Substitutions in a minibinder against a RimJ/RimL acetyltransferase

The target is a protein N-acetyltransferase of the RimJ/RimL family from Alphaproteobacteria.

Target sequence: MDYSFETDRLTVTHWRADLADPEARRALELTLPGILAPETTAFLPPHMQLGAAAEAATWIDARAAESDVCLVKTHDDMLLGLLILFVADEDERMVVRIGYLLDQAQWGKGYASELLAGLVDWCRGQVQSGGKPMELIGGVEADNGASIRVLEKAGFALEGDTSTDTNRYYHLQVE

Starting minibinder: LSAEERRILRELDEYEAWEAELARLREERRRAREAGEIDDDDENWYPRPIKYTANGNTPEEQLRLLRAARDEIERQ

The two are predicted to dock like this:
Amino acid sequence: MDYSFETDRLTVTHWRADLADPEARRALELTLPGILAPETTAFLPPHMQLGAAAEAATWIDARAAESDVCLVKTHDDMLLGLLILFVADEDERMVVRIGYLLDQAQWGKGYASELLAGLVDWCRGQVQSGGKPMELIGGVEADNGASIRVLEKAGFALEGDTSTDTNRYYHLQVE
Amino acid sequence: LSAEERRILRELDEYEAWEAELARLREERRRAREAGEIDDDDENWYPRPIKYTANGNTPEEQLRLLRAARDEIERQ
């Protein structure tokens, strides 16, 4: 599963090829600290924080070891952010927990909604082509009405057993 | 304390500091929204990543496990 797709404005590619190419890897290490600024990452768990720009290589290695990560770019190759997928390959289905981060300078432009819709469409295509069924999971803060509306429009439904007063977990079955 | 016990306590400190910072940021956002300074539709829209360690824990599960481990360390 490579999780590579295009939308109207976005090119999404798994970073595996970039990490394998020393020049592309080095370019990512130089670019990524600007995207991982505290303003962008403040709501993310501690292991997702970047303490200093010099730690970018270690940060990349940690994410690559624990998740599938895609570069989110404009069609003219500007890096906007990362799509971060925690994938569990179970006997009957793939369970995909969705994370992303976008450069704060790029917020408010509908990119997150476009990214999510593109991912859902890609997952539907995989299953329609004979792939294993998928369960997609997205977490949001309970008071984030805009994000909840985006998840609901994409077909996600609230899962009450895992949700708390502050965090809601939305699920989509792709069969 | 063993090296593993020191790691657990450091990780818990990091998560509790982060939880406190999240509470501050949520309150700041709530006040800005009430003042009409932000719009629900755009500025902070993105799903928070569900944090899954190699063990598949959510942030809530990770905090619970770390607190239980600290309590056991302190009983000894």

Every structure and binding outcome described here is a computed prediction, and none has been measured.

The first trial makes the substitution R48K in the binder's loop, where the arginine rests against target F43 and forms a salt bridge with target E141. Predicted binding is essentially unchanged. The lysine lies against target Y100 instead, and binder Y46 loses touch with target W107. The original salt bridge appears dispensable, and the starting design remains the parent, the best design so far and the basis for the next trial.

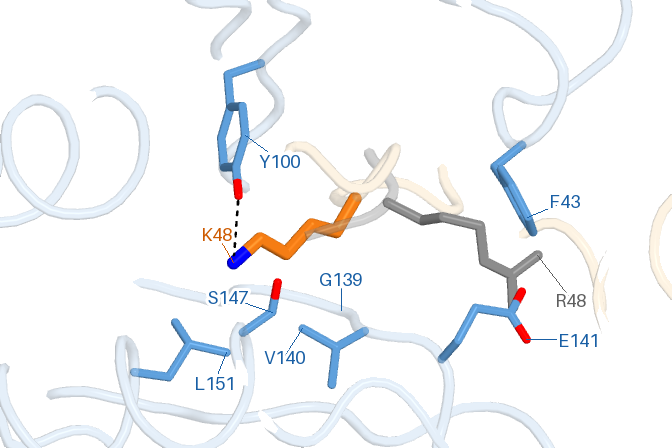
R48K near target F43, Y100 and E141, with the old side chain gray, the new one orange and target residues blue. Each close-up shows one of several predicted models, with close polar atoms joined by dashes; some don't hold up in repeat predictions, and the text doesn't count them.

The second trial, W18P, replaces a tryptophan in the binder's first helix that covers target L44, P45 and P46 and hydrogen bonds to the L44 backbone. Computed binding goes down sharply, and the substitution is discarded. No reliable bound arrangement emerges. Proline offers neither the broad ring nor the hydrogen-bond donor of tryptophan, and it probably distorts the helix as well.

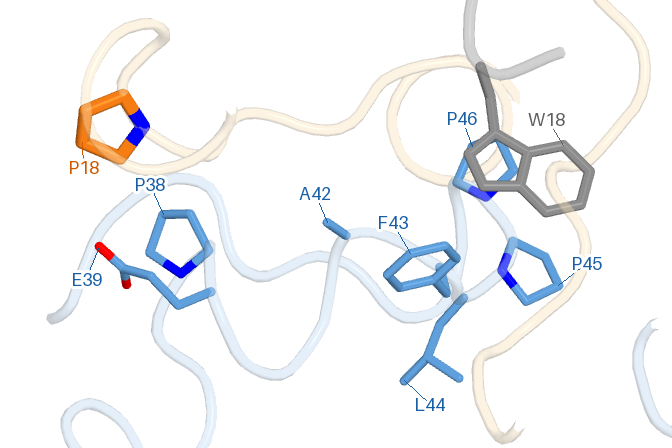
W18P overlaid on the parent's pose, beside target F43, L44, P45 and P46.

R48I puts a branched hydrocarbon in place of the arginine that contacts target F43 and E141. Predicted affinity stays about level, so the parent stands. Isoleucine touches both residues without any charge pairing, which suggests that the position does not need a positive charge.

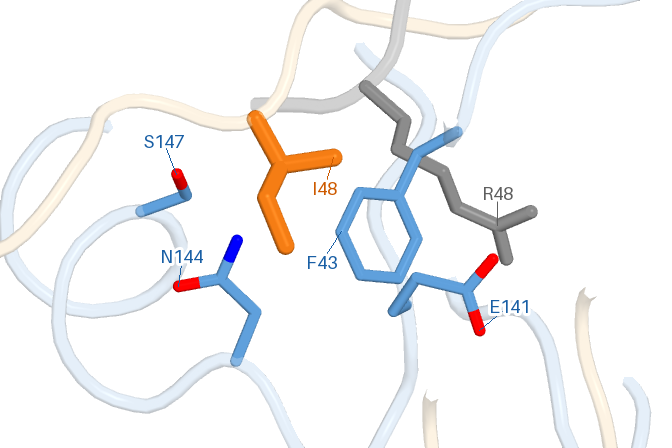
R48I near target F43 and E141, with the parent overlaid on the new pose.

Y15D changes a first-helix tyrosine that sits against target P46. The substitution is expected to reduce affinity and is not kept. The model cannot place this variant with confidence, so the cause is uncertain. Aspartate is a poor helix former, and its charge may be unwelcome beside the nonpolar proline ring.

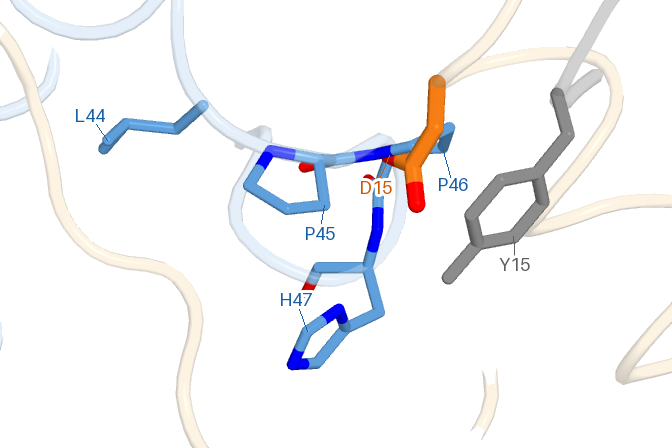
Y15D overlaid on the parent's pose, near target P45, P46 and H47.

The next trial is Y46P, in the binder's loop. The tyrosine leans on target W107, and its backbone hydrogen bonds to target S147. Predicted binding hardly moves, and the parent is retained. Proline preserves the W107 contact but not the hydrogen bond, while binder Y15 gains a hydrogen bond to target H47. The loss and the gain may roughly cancel.

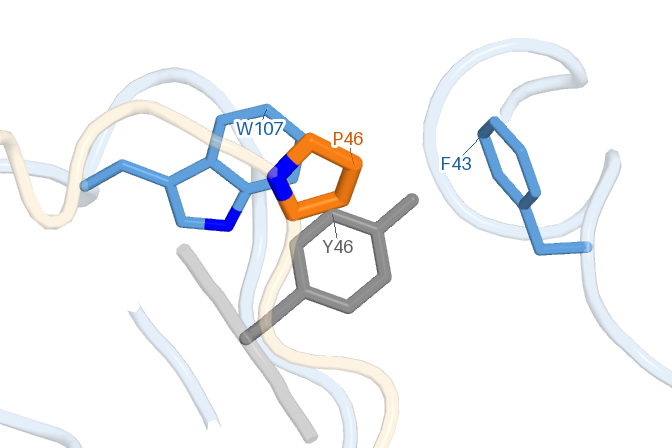
Y46P beside target F43 and W107, with the parent overlaid on the new pose.

L22F enlarges a first-helix leucine that meets target F43. It is expected to hurt binding and is set aside. With no dependable pose, there are no new contacts to interpret, but a rigid aromatic ring may be too bulky for the space between the helix and F43.

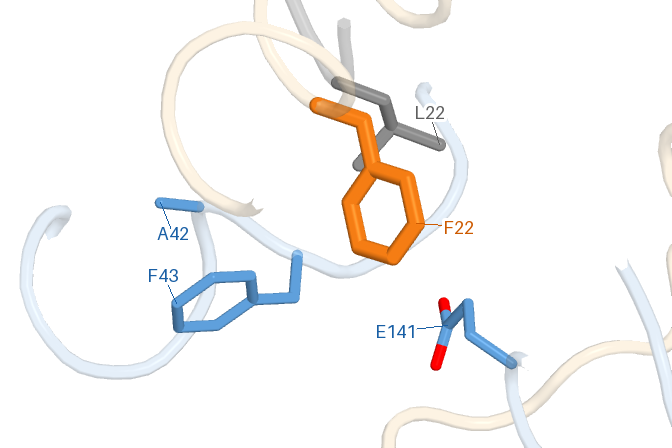
L22F with target A42, F43 and E141.

Y15Q gives the tyrosine on target P46 a neutral, polar replacement. Computed binding is about the same, and the parent stays. Glutamine makes no lasting contact, binder E14 leaves target P46, and binder R48 loses its salt bridge to target E141. Elsewhere, binder R29, E60 and E61 engage target E141, Y169 and R97, respectively. The ring thus seems optional, and the earlier result with aspartate more likely reflects its charge or its effect on the helix.

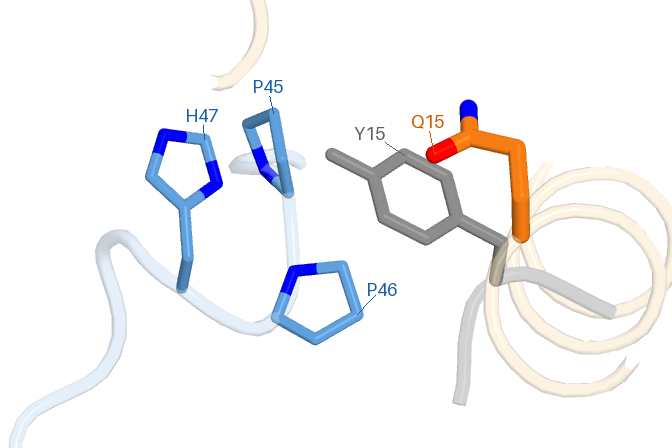
Y15Q near target P45, P46 and H47.

R48N exchanges the long arginine, with its contacts to target F43 and E141, for a short amide. Predicted affinity is much higher, and this design becomes the parent. Asparagine hydrogen bonds to the backbone of target T40 and L102 and nestles against target L101 and W107. Binder W18 adds a hydrogen bond to the target F43 backbone, while binder Y46 and P49 reach target N144 and S147. Neither lysine nor isoleucine makes these backbone bonds. A compact side chain that can both donate and accept hydrogen bonds probably lets the loop settle more closely into the target.

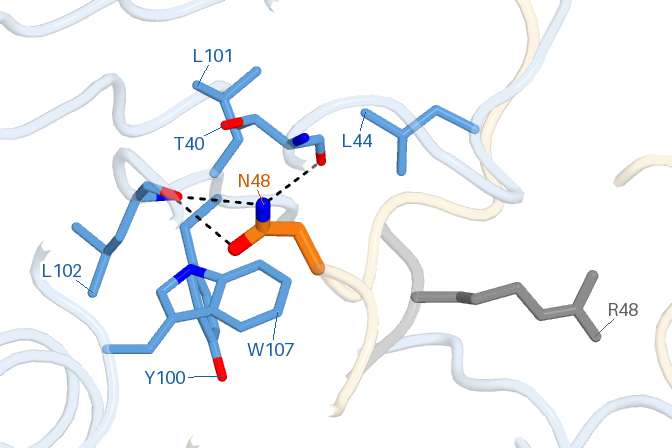
R48N among target T40, L101, L102 and W107, with the earlier binder overlaid on the new pose.

L25N alters a first-helix leucine that, in the new parent, touches target F43. Predicted binding is improved, and the substitution is carried forward. Asparagine still touches F43, binder E21 now joins it there, and binder L22 reaches target E141. The contacts of the asparagine itself do not explain the gain, which may come from a small shift of the helix.

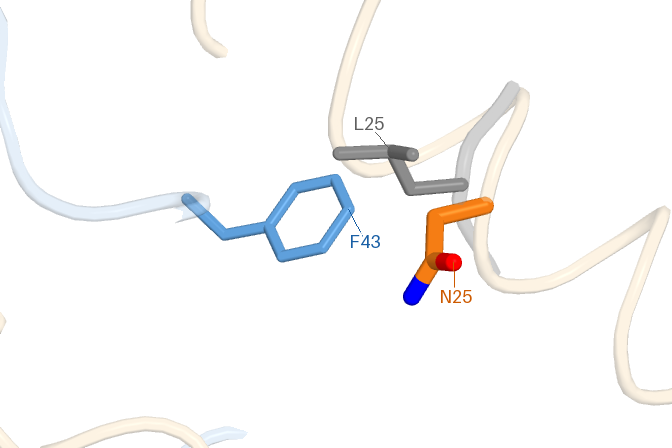
L25N beside target F43.

The following trial combines Y46N and Y52F in the loop. Binder Y46 lies against target W107 and A146. Binder Y52 lies against target F86, R97, I98 and Y169 and hydrogen bonds to the I137 backbone. Together the substitutions leave predicted affinity about where it was, and neither is adopted. The new asparagine keeps W107 and forms hydrogen bonds with target T40, A42 and N144. The phenylalanine trades the tyrosine's hydrogen bond for packing on target I137 and G138, and binder P49 slips off target S147. Added hydrogen bonds evidently need not bring a net gain.

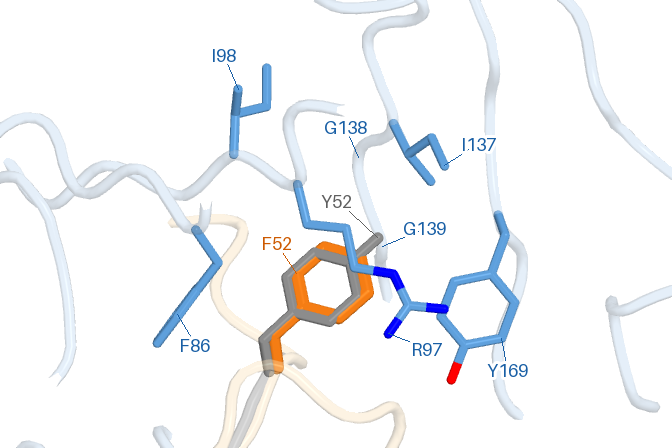
Y52F among target F86, R97, I98, I137, G138 and Y169.

Y46P is now tried on the parent carrying R48N and L25N, where the tyrosine contacts target W107 and A146. Computed binding goes down, and the variant is dropped. Proline only grazes target W107 and N144, and binder L22 parts from target E141, although binder R33 gains a hydrogen bond to the target D143 backbone. Since the same substitution is neutral in the starting design, its effect probably depends on how the surrounding loop is seated.

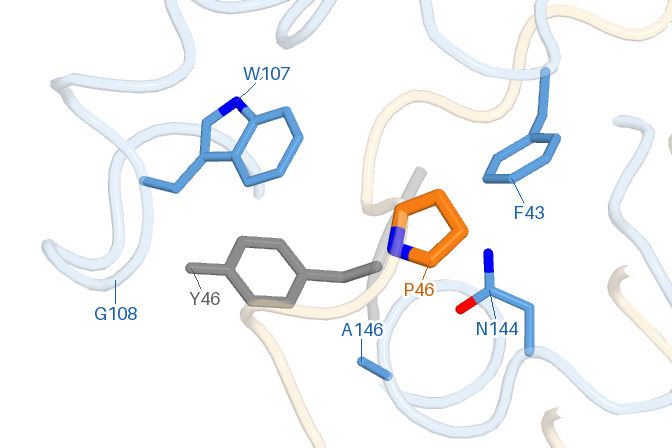
Y46P near target W107, N144 and A146.

Y52F on its own removes the hydroxyl from the ring that contacts target F86, R97, I98 and Y169 and bonds to the I137 backbone. Predicted binding is effectively unchanged, as is the parent. Phenylalanine keeps the packing and extends it to target I137 and G138, while binder P47 and E60 pick up target F43 and N167. The ring appears to suffice without its hydroxyl.

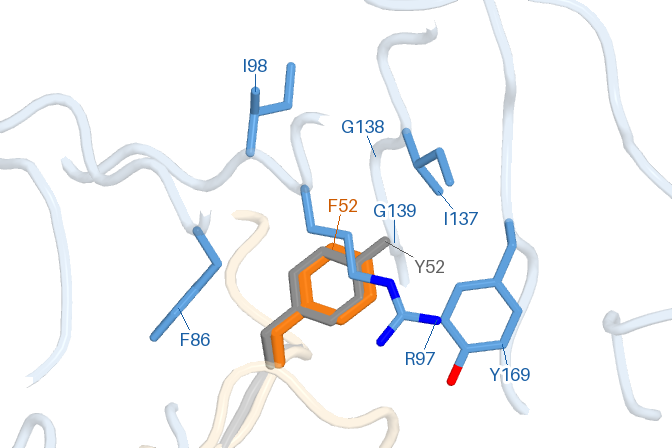
Y52F with target F86, R97, I98, I137, G138 and Y169.

E61Q neutralizes a glutamate in the binder's second helix that forms a salt bridge with target R97. Predicted affinity is lower, so the glutamate stays. Glutamine finds no stable partner, and the backbone of binder G56 also loses its hydrogen bond to R97. Binder L22 leaves target E141 as binder R29 pairs with it. Because the two side chains are so similar in size, the missing charge is the likely cause.

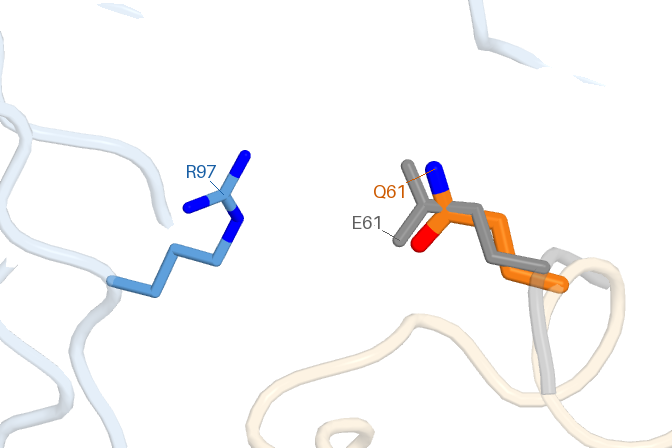
E61Q beside target R97.

I50V and G56S are made together in the loop. Binder I50 fits among target L44, P45, M48, G99, Y100 and L101, and the backbone of binder G56 hydrogen bonds to target R97. The pair is expected to reduce affinity greatly and is rejected. Valine contacts target I98, G99 and G138 instead, and serine only brushes target F86 and R97. Binder E21 and A54 lose target F43 and E66, and new salt bridges to target E141 and K153 do not make up the difference. Valine may underfill the hydrophobic site, or serine may disfavor a backbone shape that glycine allows, but the trial cannot separate the two.

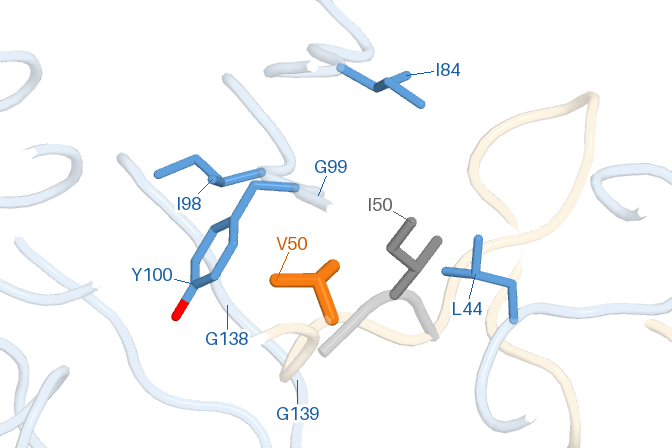
I50V near target L44, I98, G99, Y100 and G138.

Another loop trial pairs Y46P with P49F. Binder Y46 contacts target W107 and A146, and binder P49 contacts target Y100 and S147. The combination is expected to enhance affinity and becomes the parent. Phenylalanine packs against target G99, Y100, V140, S147 and L151, and its backbone hydrogen bonds to that of Y100. The new proline lies on target F43 and W107, with a backbone hydrogen bond to N144. Binder E43 engages target A146 and R149, while binder L22 and R26 release target E141 and binder R29 releases D143. Y46P alone lowers predicted binding in the same parent, so P49F accounts for the turnaround, although it is never tried without Y46P. Its ring probably fills space that proline leaves empty, and it restores a backbone NH for pairing with the target strand.

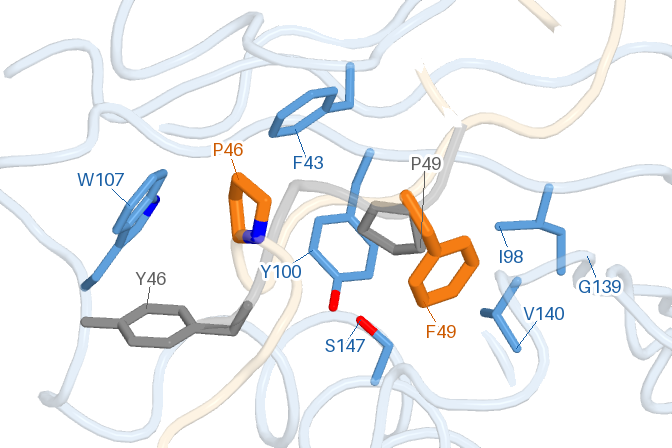
P49F and Y46P among target F43, Y100, W107, V140 and S147.

E43D and A54I also fall in the loop. Binder E43 forms a salt bridge with target R149, touches A146 and hydrogen bonds to its backbone, while binder A54 contacts target H47 and E66. Predicted binding is reduced, and neither substitution is kept. Aspartate merely skims target N144, G145 and A146, and isoleucine finds the same partners as alanine. Binder K51 gains packing on target E141, but binder N44, E60 and E61 lose their bonds to target D143, T164 and R97. Aspartate may be too short to reach R149, or isoleucine may push the loop out of place.

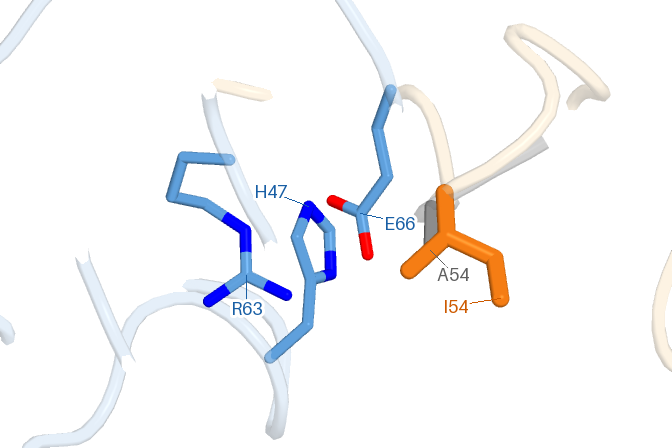
A54I near target H47, R63 and E66.

The best design overall carries L25N, Y46P, R48N and P49F, and its predicted affinity is far higher than that of the starting design, with a confidently modelled interface.

Final minibinder: LSAEERRILRELDEYEAWEAELARNREERRRAREAGEIDDDDENWPPNFIKYTANGNTPEEQLRLLRAARDEIERQ

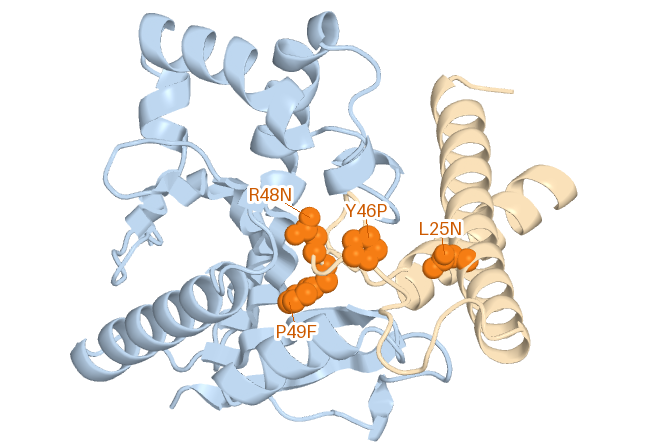
The whole final complex, with the target pale blue, the binder pale orange and side chains that differ from the start as orange spheres.

The predictions favor a binder whose loop lies closely along the target strand around Y100. That loop does best with a short amide at position 48 to bond with the backbone of target T40 and L102, and an aromatic ring at 49 against target V140 and L151. At binder position 52, either tyrosine or phenylalanine serves against target F86 and R97. Proline at binder position 46 is favored only in company with F49.

The first helix is predicted to work best with tryptophan at 18 over target L44 to P46, leucine at 22 and asparagine at 25 beside target F43. The second helix benefits from a negative charge at 61 facing target R97, whereas a salt bridge from binder position 48 to target E141 appears unnecessary. The predictions argue against proline at binder position 18, aspartate at 15 and phenylalanine at 22. They also favor keeping binder I50 with G56, and E43 with A54, though the evidence there comes only from paired substitutions.